# An antibody Fv against the arsenical resistance operon repressor

This site on the arsenical resistance operon repressor from Actinomycetes mixes several arginines with small polar residues and a tryptophan, spread over helices and a hairpin. A binder must cover that surface while compensating charged and polar groups for the water they lose.

Target: MSEDVTIATRQRRTKAPGDADCGTDPLCCVPLGDAGFTEADAERVANVLKAMGDPARVRVLALIRGALSGEVCVGELVEPLGLSQPTVSHHLRVMTEAGLLRRERRGSWAWYSINADRLAEIRTLLA

Starting Fv: VH: QVQLQQSGPRLVRPSQTLSLTCAISGDSVTNTKVLWSWIRQSPSRGLEWLGRTYVSDKQYNDYAVSVKSRITVNPDTSRNQFTLQLNSVTPEDTALYYCAREELYDDWSRFLYIAYWGQGTLVTVSS VL: QSALTQPASVSGSPGQSITISCTGTSSLVRYMDKVNWYQQHPDKAPKVLLYETSKRPSGVSSRFSGSKSGNTASLTISGLQAEDQADYHCSSDASERTSVFGGGTKLTVL

Predicted starting complex, target first:
Amino acid sequence: MSEDVTIATRQRRTKAPGDADCGTDPLCCVPLGDAGFTEADAERVANVLKAMGDPARVRVLALIRGALSGEVCVGELVEPLGLSQPTVSHHLRVMTEAGLLRRERRGSWAWYSINADRLAEIRTLLA
Amino acid sequence: QVQLQQSGPRLVRPSQTLSLTCAISGDSVTNTKVLWSWIRQSPSRGLEWLGRTYVSDKQYNDYAVSVKSRITVNPDTSRNQFTLQLNSVTPEDTALYYCAREELYDDWSRFLYIAYWGQGTLVTVSS
Amino acid sequence: QSALTQPASVSGSPGQSITISCTGTSSLVRYMDKVNWYQQHPDKAPKVLLYETSKRPSGVSSRFSGSKSGNTASLTISGLQAEDQADYHCSSDASERTSVFGGGTKLTVL
């Protein structure tokens, strides 16, 4: 995966006339610039992390990754998770609305797969 | 308003194919929040769910075990209708046939019930 | 015979409460959380009365209520009225992909 997020360090900024030069002063603190990671990026990433932050939803990810097709429906998750169908559906909705899962309806069942691009963004940030 | 209007022959000879059509008004056969089904009713067996079709980019069908080898349900998107074909009929297939729309009440989970029924077509299978 | 069993008939007098049962085989118990009920007057198509065991569509009287215990779902009609005289059918999933109806119950209002 490409490195889509880069943290960059701005050069230390010196103040115009009237102030002492902070360049070598260990007590002087200057603001860091934007490291190429916007507030919108942080919100998107935080939403995915919140959706992952539940034991049941981590187990959903593991079950989807273990599926031969890479896709599951609600019915396939009920027994392994030991949860009711409405509870499983709630978790899938949270994960899908956060962008962590993709959803496709195929007849009476909707099918879910992992959004690999979104996971790649998380992996890049954390690496 | 959703209406389902049935048409087709009312007399079919044994070993022939029973064919019925359900024309849809007020909705589309490609509506991705519903499924289109056929049910029949006889004094000896009551109501029998026969099968359904779901249409999006692809067609997905489910059929009752008792008729699976003989039944086909097909959508016709150009005429906004769907059809029932039941092959190799016998007098035991004599029944009042209904087309129907099955509702996906909670799109995030699988909850199905029939809110709309056609007017019914009595089909007699005899020589 | 259907995998969902209903009494063939029940009767009651106006004002009384009656209950119609719908009992599944042991293989259907896992699907019985989603039982639907349909009312059918003579020469008419069925219409949904209750869905998801106990939920009423808009326009259905609160005299109709539903419940489930184990493999038996129940439709209760309180304050029985002449217009309630009809056939009543239950349904549920029969498998991951298929559905089944009960045999139906004829309700007679005396």
């Amino acid at each position: 995966m490409s490195e889509d997020v880069t943290i960059a360090t701005r050069q230390r900024r010196t103040k115009a006339p009237g102030d002492a030069d902070c360049g070598t002063d260990p007590l002087c603190c200057v603001p860091l610039g934007d490291a190429g990671f916007t507030e919108a990026d942080a919100e998107r990433v935080a939403n995915v992390l919140k959706a992952m932050g539940d034991p049941a939803r981590v187990r959903v990810l593991a079950l989807i990754r273990g599926a031969l097709s890479g896709e599951v429906c609600v019915g396939e998750l009920v027994e392994p998770l030991g949860l009711s169908q409405p509870t499983v559906s709630h978790h899938l909705r949270v994960m899908t609305e956060a962008g962590l899962l993709r959803r496709e309806r195929r007849g009476s069942w909707a099918w879910y797969s992992i959004n690999a691009d979104r996971l790649a963004e998380i992996r890049t940030l954390l690496a | 308003q959703v209406q389902l209007q049935q048409s087709g022959p009312r007399l079919v000879r044994p070993s022939q194919t029973l064919s019925l059509t359900c024309a849809i008004s007020g909705d589309s056969v490609t509506n991705t929040k519903v499924l289109w089904s056929w049910i029949r009713q006889s004094p000896s067996r009551g109501l029998e769910w026969l099968g359904r079709t779901y249409v999006s980019d692809k067609q997905y069908n489910d059929y009752a075990v008792s008729v699976k080898s003989r039944i086909t349900v097909n959508p016709d998107t150009s005429r906004n209708q769907f059809t029932l074909q039941l092959n190799s009929v016998t007098p035991e297939d004599t029944a009042l046939y209904y087309c129907a729309r099955e509702e996906l009440y909670d799109d995030w989970s699988r909850f199905l019930y029939i809110a709309y029924w056609g007017q019914g077509t009595l089909v007699t299978v005899s020589s | 015979q259907s995998a969902l069993t209903q009494p063939a008939s029940v009767s009651g007098s106006p004002g009384q409460s009656i209950t119609i049962s719908c009992t599944g085989t042991s293989s259907l118990v896992r699907y019985m959380d989603k039982v639907n009920w349909y009312q059918q007057h003579p020469d008419k198509a069925p219409k949904v009365l209750l869905y998801e065991t106990s939920k009423r569509p808009s326009g259905v009287s609160s005299r109709f209520s539903g419940s489930k215990s184990g493999n038996t779902a129940s439709l209760t009609i309180s304050g029985l009225q002449a217009e309630d005289q009809a056939d009543y059918h239950c349904s549920s999933d029969a498998s991951e992909r298929t559905s089944v109806f009960g045999g139906g119950t004829k309700l007679t209002v005396l």

All structures and outcomes here come from computational prediction, and none is measured. Binder residues carry H: for the heavy chain or L: for the light chain, and target residues have no prefix. Numbering runs sequentially along each chain. Each step mutates the best design so far and is compared with it.

## CDR-H3 and CDR-H2 along the helix and hairpin

Step 1 changes H:Arg52 to Asp and H:Trp108 to Gln. The arginine grazes Ser108, while the tryptophan lies against Arg93, Thr96 and Arg103 and makes a backbone hydrogen bond to Ser89. The modelled interaction gets weaker, and no reliable pose emerges. Lost aromatic packing is a plausible cause, though either mutation could contribute.

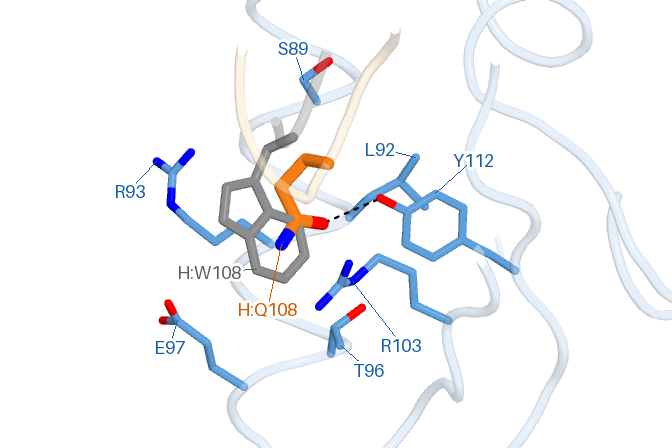
H:Trp108 to Gln near Arg93, Thr96 and Arg103, with the old side chain gray, the new one orange and target residues blue. Throughout, dashed lines are the polar contacts of just the one model drawn; a bond that most other predictions lack is treated as absent in the text.

Step 2 pairs H:Asp107 to Pro with H:Trp108 to Asp. Besides the tryptophan's packing, this involves the aspartate's salt bridges and backbone hydrogen bonds to Arg103 and Arg105. The result is a weaker modelled interaction. The pose is uncertain, but a short carboxylate probably cannot replace a broad ring, even beside arginines.

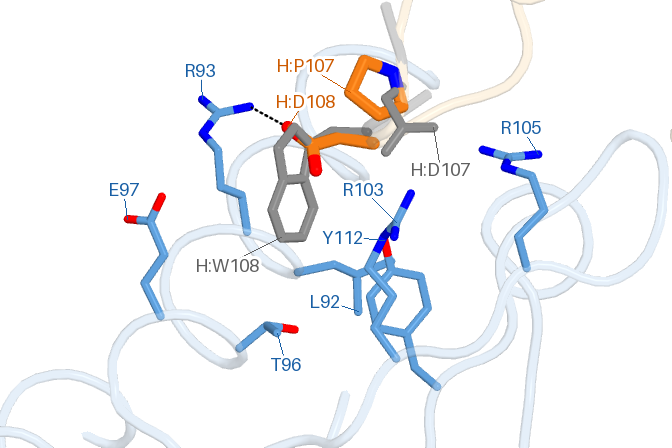
H:Asp107 to Pro and H:Trp108 to Asp, with Arg93, Arg103 and Arg105.

Step 3 mutates H:Ser56, in marginal contact with Arg105, to Gln, and H:Trp108 to Thr. The modelled interaction becomes much weaker, again without a dependable pose. Removal of the tryptophan is common to all three variants, which suggests that its packing matters. The starting design stays in place.

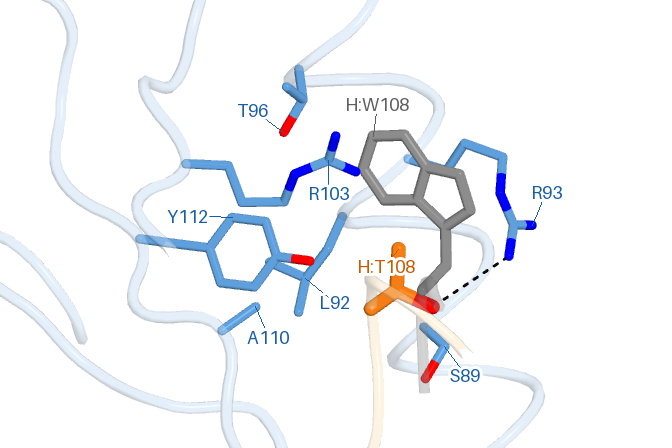
H:Trp108 to Thr among Ser89, Arg93, Thr96 and Arg103.

## Around the hairpin turn

Step 4 changes H:Leu104, which rests on Arg105, to Phe, and L:Lys34, which has no stable contact, to Tyr. The modelled interaction gets much stronger, and both mutations are carried forward.

H:Phe104 covers Ser108 as well as Arg105, while L:Tyr34 has no steady partner in this model. Among other shifts, H:Ser109 gains a backbone hydrogen bond to Arg105, H:Trp108 reaches Glu97 but loses its bond to Ser89, and H:Asp107 loses its salt bridge to Arg103. The flat phenyl ring may fit the turn better than leucine, although its effect is not isolated.

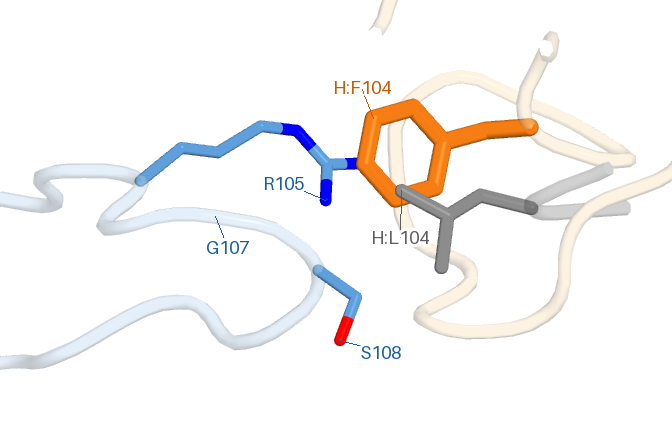
H:Leu104 to Phe beside Arg105, Gly107 and Ser108.

Step 5 combines H:Thr32 to Asp with H:Tyr60 to Thr. The old threonine brushes Arg105, and the tyrosine leans on Arg106. The modelled interaction weakens. H:Asp32 finds no stable partner, and H:Thr60 touches both Arg106 and Gly107, so the contacts do not readily explain the decline.

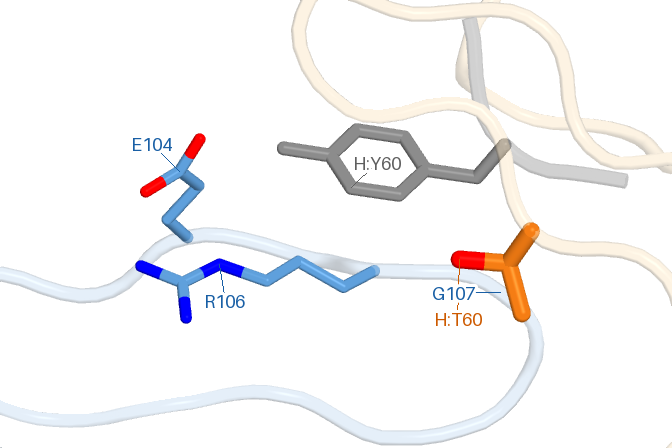
H:Tyr60 to Thr near Glu104, Arg106 and Gly107.

Step 6 changes H:Tyr54, which lies along Arg105, Arg106 and Gly107, to Asp, and H:Tyr60, against Arg106, to Val. A much weaker modelled interaction follows. H:Asp54 hydrogen-bonds to Ser108, but H:Arg52 loses its bond there and H:Val60 makes no lasting contact. One polar bond probably cannot make up for the surface of two rings.

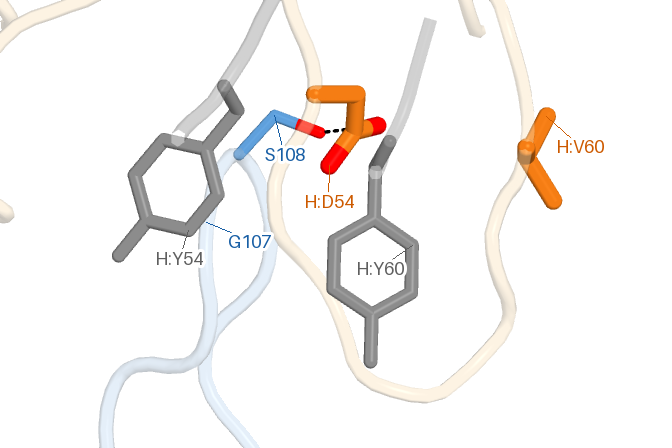
H:Tyr54 to Asp and H:Tyr60 to Val near Gly107 and Ser108, with the old binder superimposed on the new pose.

## The CDR3 loops near Arg105 and Trp109

Step 7 introduces H:Thr32 to Asn and L:Arg97 to Ala, replacing residues that only skim Arg105 and Trp109, respectively. The modelled interaction is weaker. H:Asn32 has no steady contact, and L:Ala97 just reaches Ser108 and Trp109. The cost may be indirect, since hydrogen bonds from H:Arg52 to Ser108 and from L:Glu96 to Trp109 disappear.

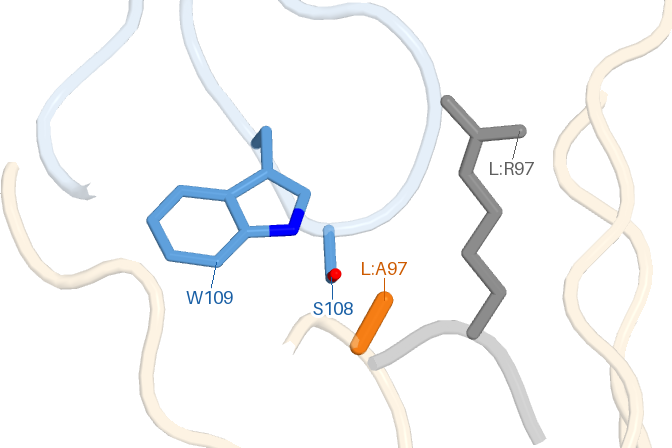
L:Arg97 to Ala beside Ser108 and Trp109.

Step 8 changes H:Asp106, at the edge of Arg105, to Trp, and L:Glu96, which meets Trp109 through packing and a backbone hydrogen bond, to Val. The modelled interaction weakens sharply, leaving no trustworthy pose. Added bulk or the removal of two negative charges near an arginine-rich surface could be responsible.

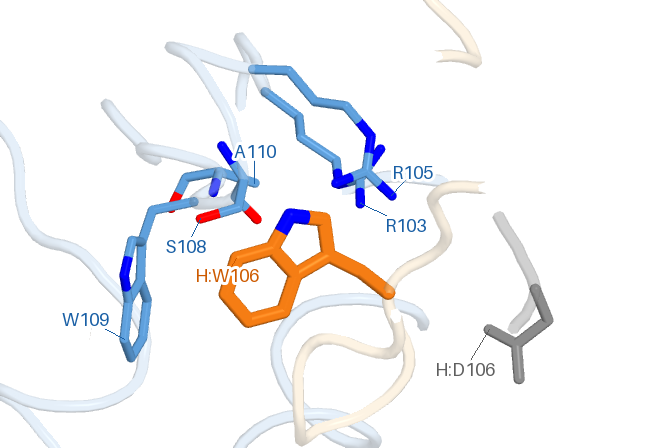
H:Asp106 to Trp near Arg103, Arg105 and Trp109, with the variant superimposed on the earlier design's pose.

Step 9 mutates H:Arg110, which sits against Trp109, to Asp, and H:Leu112, which grazes Ser108, to Thr. The modelled interaction gets stronger, making this the best design so far.

H:Asp110 forms a salt bridge with Arg105, hydrogen-bonds to the backbone of Ala110 and contacts Val74 and Trp109. H:Thr112 has no stable contact. Nearby, H:Phe111 gains packing against Gln85, while L:Glu96 lets go of Trp109. Charge complementarity with Arg105 is the likeliest explanation, though the two mutations are tested together.

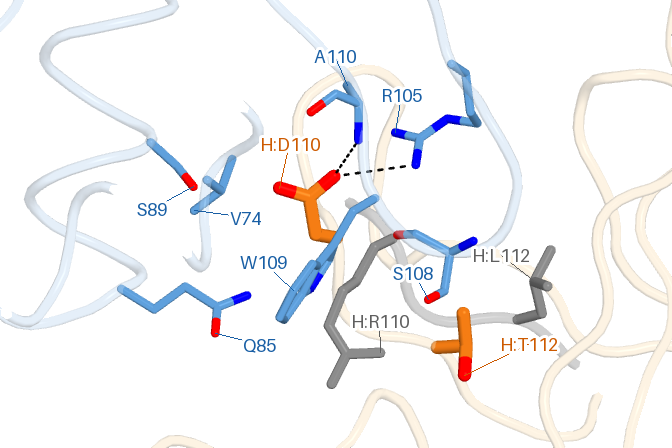
H:Arg110 to Asp and H:Leu112 to Thr, with Val74, Arg105, Trp109 and Ala110.

## CDR-H2, CDR-H3 and CDR-L1 across the site

Step 10 changes H:Tyr60, now against Arg106 and Gly107, to Glu, and H:Trp108, which spans Arg93, Thr96, Glu97 and Arg103, to Asp. The modelled interaction is much weaker, and the binder cannot be placed with confidence. Negative charge alone appears to be a poor substitute for aromatic surface here.

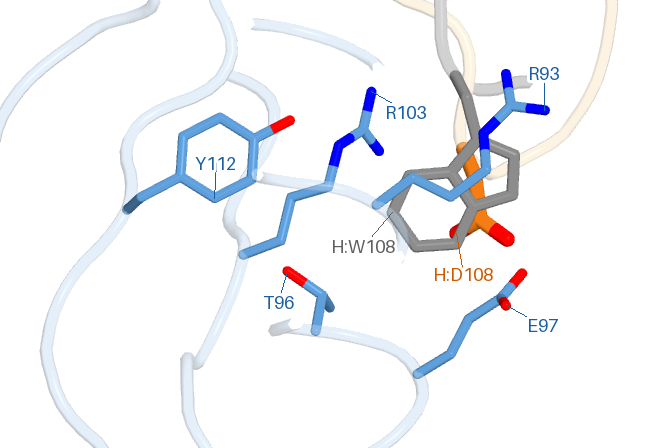
H:Trp108 to Asp among Arg93, Thr96, Glu97 and Arg103.

Step 11 takes H:Arg52, hydrogen-bonded to Ser108, to Leu, and L:Tyr34, which by now rests on Pro86, to Met. The modelled interaction is essentially unchanged, and neither mutation is kept. H:Leu52 only brushes Gly107 and Ser108, and L:Met34 has no steady contact. H:Asp62 picks up hydrogen bonds to Ser108, which may offset the losses.

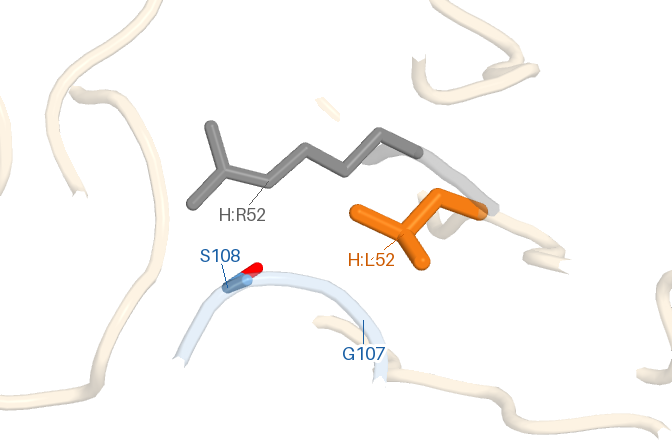
H:Arg52 to Leu beside Gly107 and Ser108.

Step 12 changes H:Asp110, the partner of Arg105 and Ala110, to Phe, and L:Tyr34, on Pro86, to Ile. This makes the modelled interaction much weaker. H:Phe110 lies against Val74, Gln85 and Trp109 without the salt bridge or hydrogen bond, and L:Ile34 loses Pro86. Because step 11 tolerates losing the Pro86 contact, the missing carboxylate is the likelier cause.

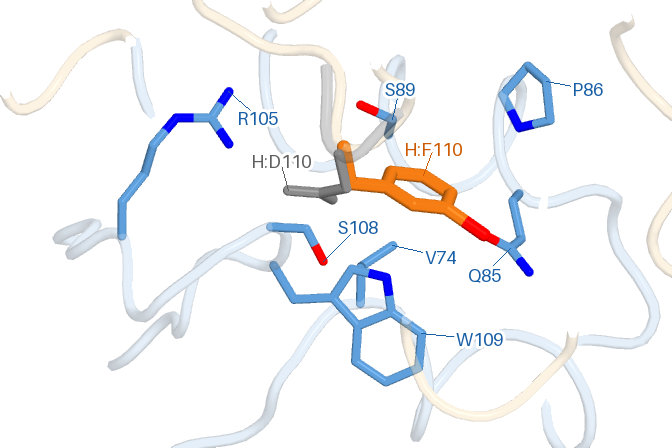
H:Asp110 to Phe near Val74, Gln85, Arg105 and Trp109.

Step 13 combines H:Asp107 to Pro with H:Phe111 to Tyr. The aspartate now offers only a backbone hydrogen bond to Arg103, and the phenylalanine covers Gln85 and Pro86. The modelled interaction holds about level, so the best design so far stands. H:Pro107 makes backbone bonds to Arg103 and Arg105, and H:Tyr111 retains Gln85. In this background, H:107 seems to act mainly through its backbone.

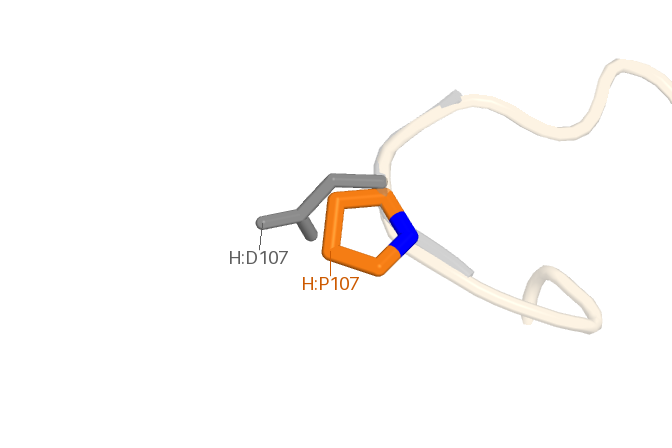
H:Asp107 to Pro, with no target residue near enough to be drawn.

## The surface from Arg105 to Trp109

Step 14 returns H:Thr112, which lacks a stable contact, to Leu, and changes L:Arg97, now packed against Trp109, to Ser. The modelled interaction strengthens, and both mutations are kept. L:Ser97 hydrogen-bonds to Trp109, H:Leu112 lightly touches Ser108, and H:Asp62 replaces H:Arg52 in bonding to Ser108. A small hydroxyl may suit Trp109 by offering a bond that alanine cannot, although the leucine could also contribute.

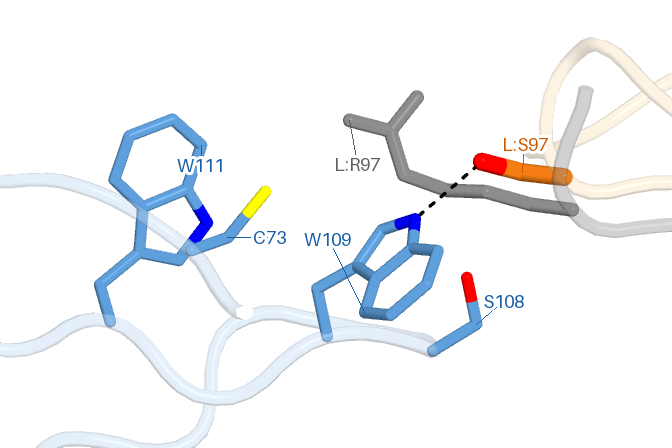
L:Arg97 to Ser near Cys73, Ser108, Trp109 and Trp111.

Step 15 mutates H:Phe104, which covers Arg105 and Ser108, to Arg, and L:Tyr34, on Pro86, to Asn. The modelled interaction gets much weaker. H:Arg104 hydrogen-bonds to the backbone of Gly107 and Ser108 but brings its positive charge close to Arg105, and L:Asn34 has no steady contact. Repulsion probably outweighs the new bonds.

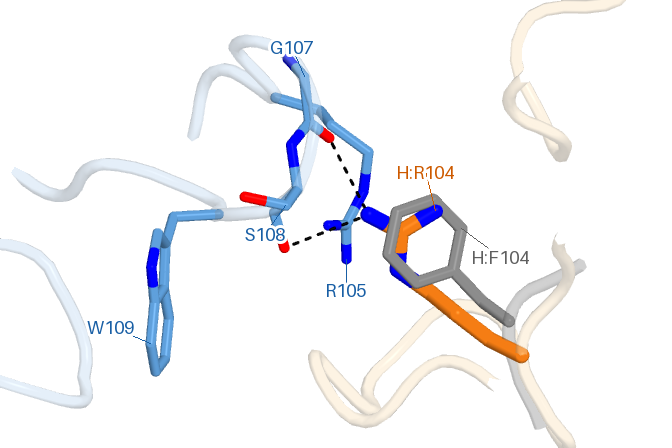
H:Phe104 to Arg beside Arg105, Gly107 and Ser108.

## The interface as a whole

The best design overall comes from step 14, with a much stronger modelled interaction than the start and a confidently predicted interface. It differs from the start by H:Leu104 to Phe, H:Arg110 to Asp, L:Lys34 to Tyr and L:Arg97 to Ser.

Its sequence: VH: QVQLQQSGPRLVRPSQTLSLTCAISGDSVTNTKVLWSWIRQSPSRGLEWLGRTYVSDKQYNDYAVSVKSRITVNPDTSRNQFTLQLNSVTPEDTALYYCAREEFYDDWSDFLYIAYWGQGTLVTVSS VL: QSALTQPASVSGSPGQSITISCTGTSSLVRYMDYVNWYQQHPDKAPKVLLYETSKRPSGVSSRFSGSKSGNTASLTISGLQAEDQADYHCSSDASESTSVFGGGTKLTVL

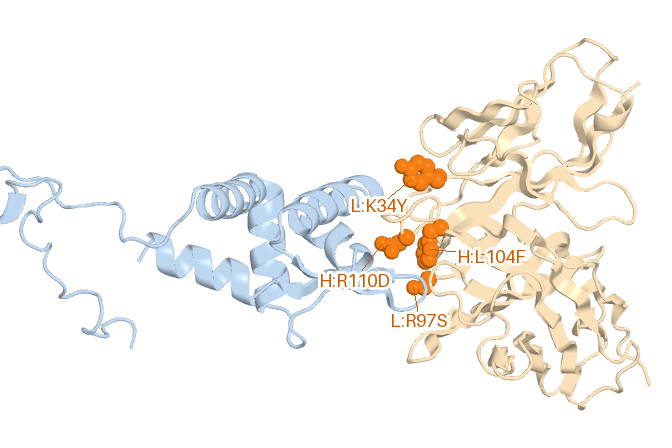
The whole final complex, with the target pale blue, the binder pale orange and side chains that differ from the start as orange spheres.

The predictions favor an interface led by CDR-H3, although paired mutations leave each individual preference an inference. They favor tryptophan at H:108 against Arg93, Thr96, Glu97 and Arg103, an uncharged aromatic at H:104 over Arg105 and Ser108, and a short acid at H:110 to pair with Arg105. Tyrosines at H:54 and H:60 cover the hairpin, and a small hydrogen-bonding residue at L:97 suits Trp109. There appears to be more freedom at H:52, H:107 and L:34, and H:111 accepts either phenylalanine or tyrosine.

The predictions argue against shrinking H:Trp108, placing positive charge beside Arg105, replacing H:Asp110 with a hydrophobic ring, or trading aromatic contacts for acids merely because the site is rich in arginine.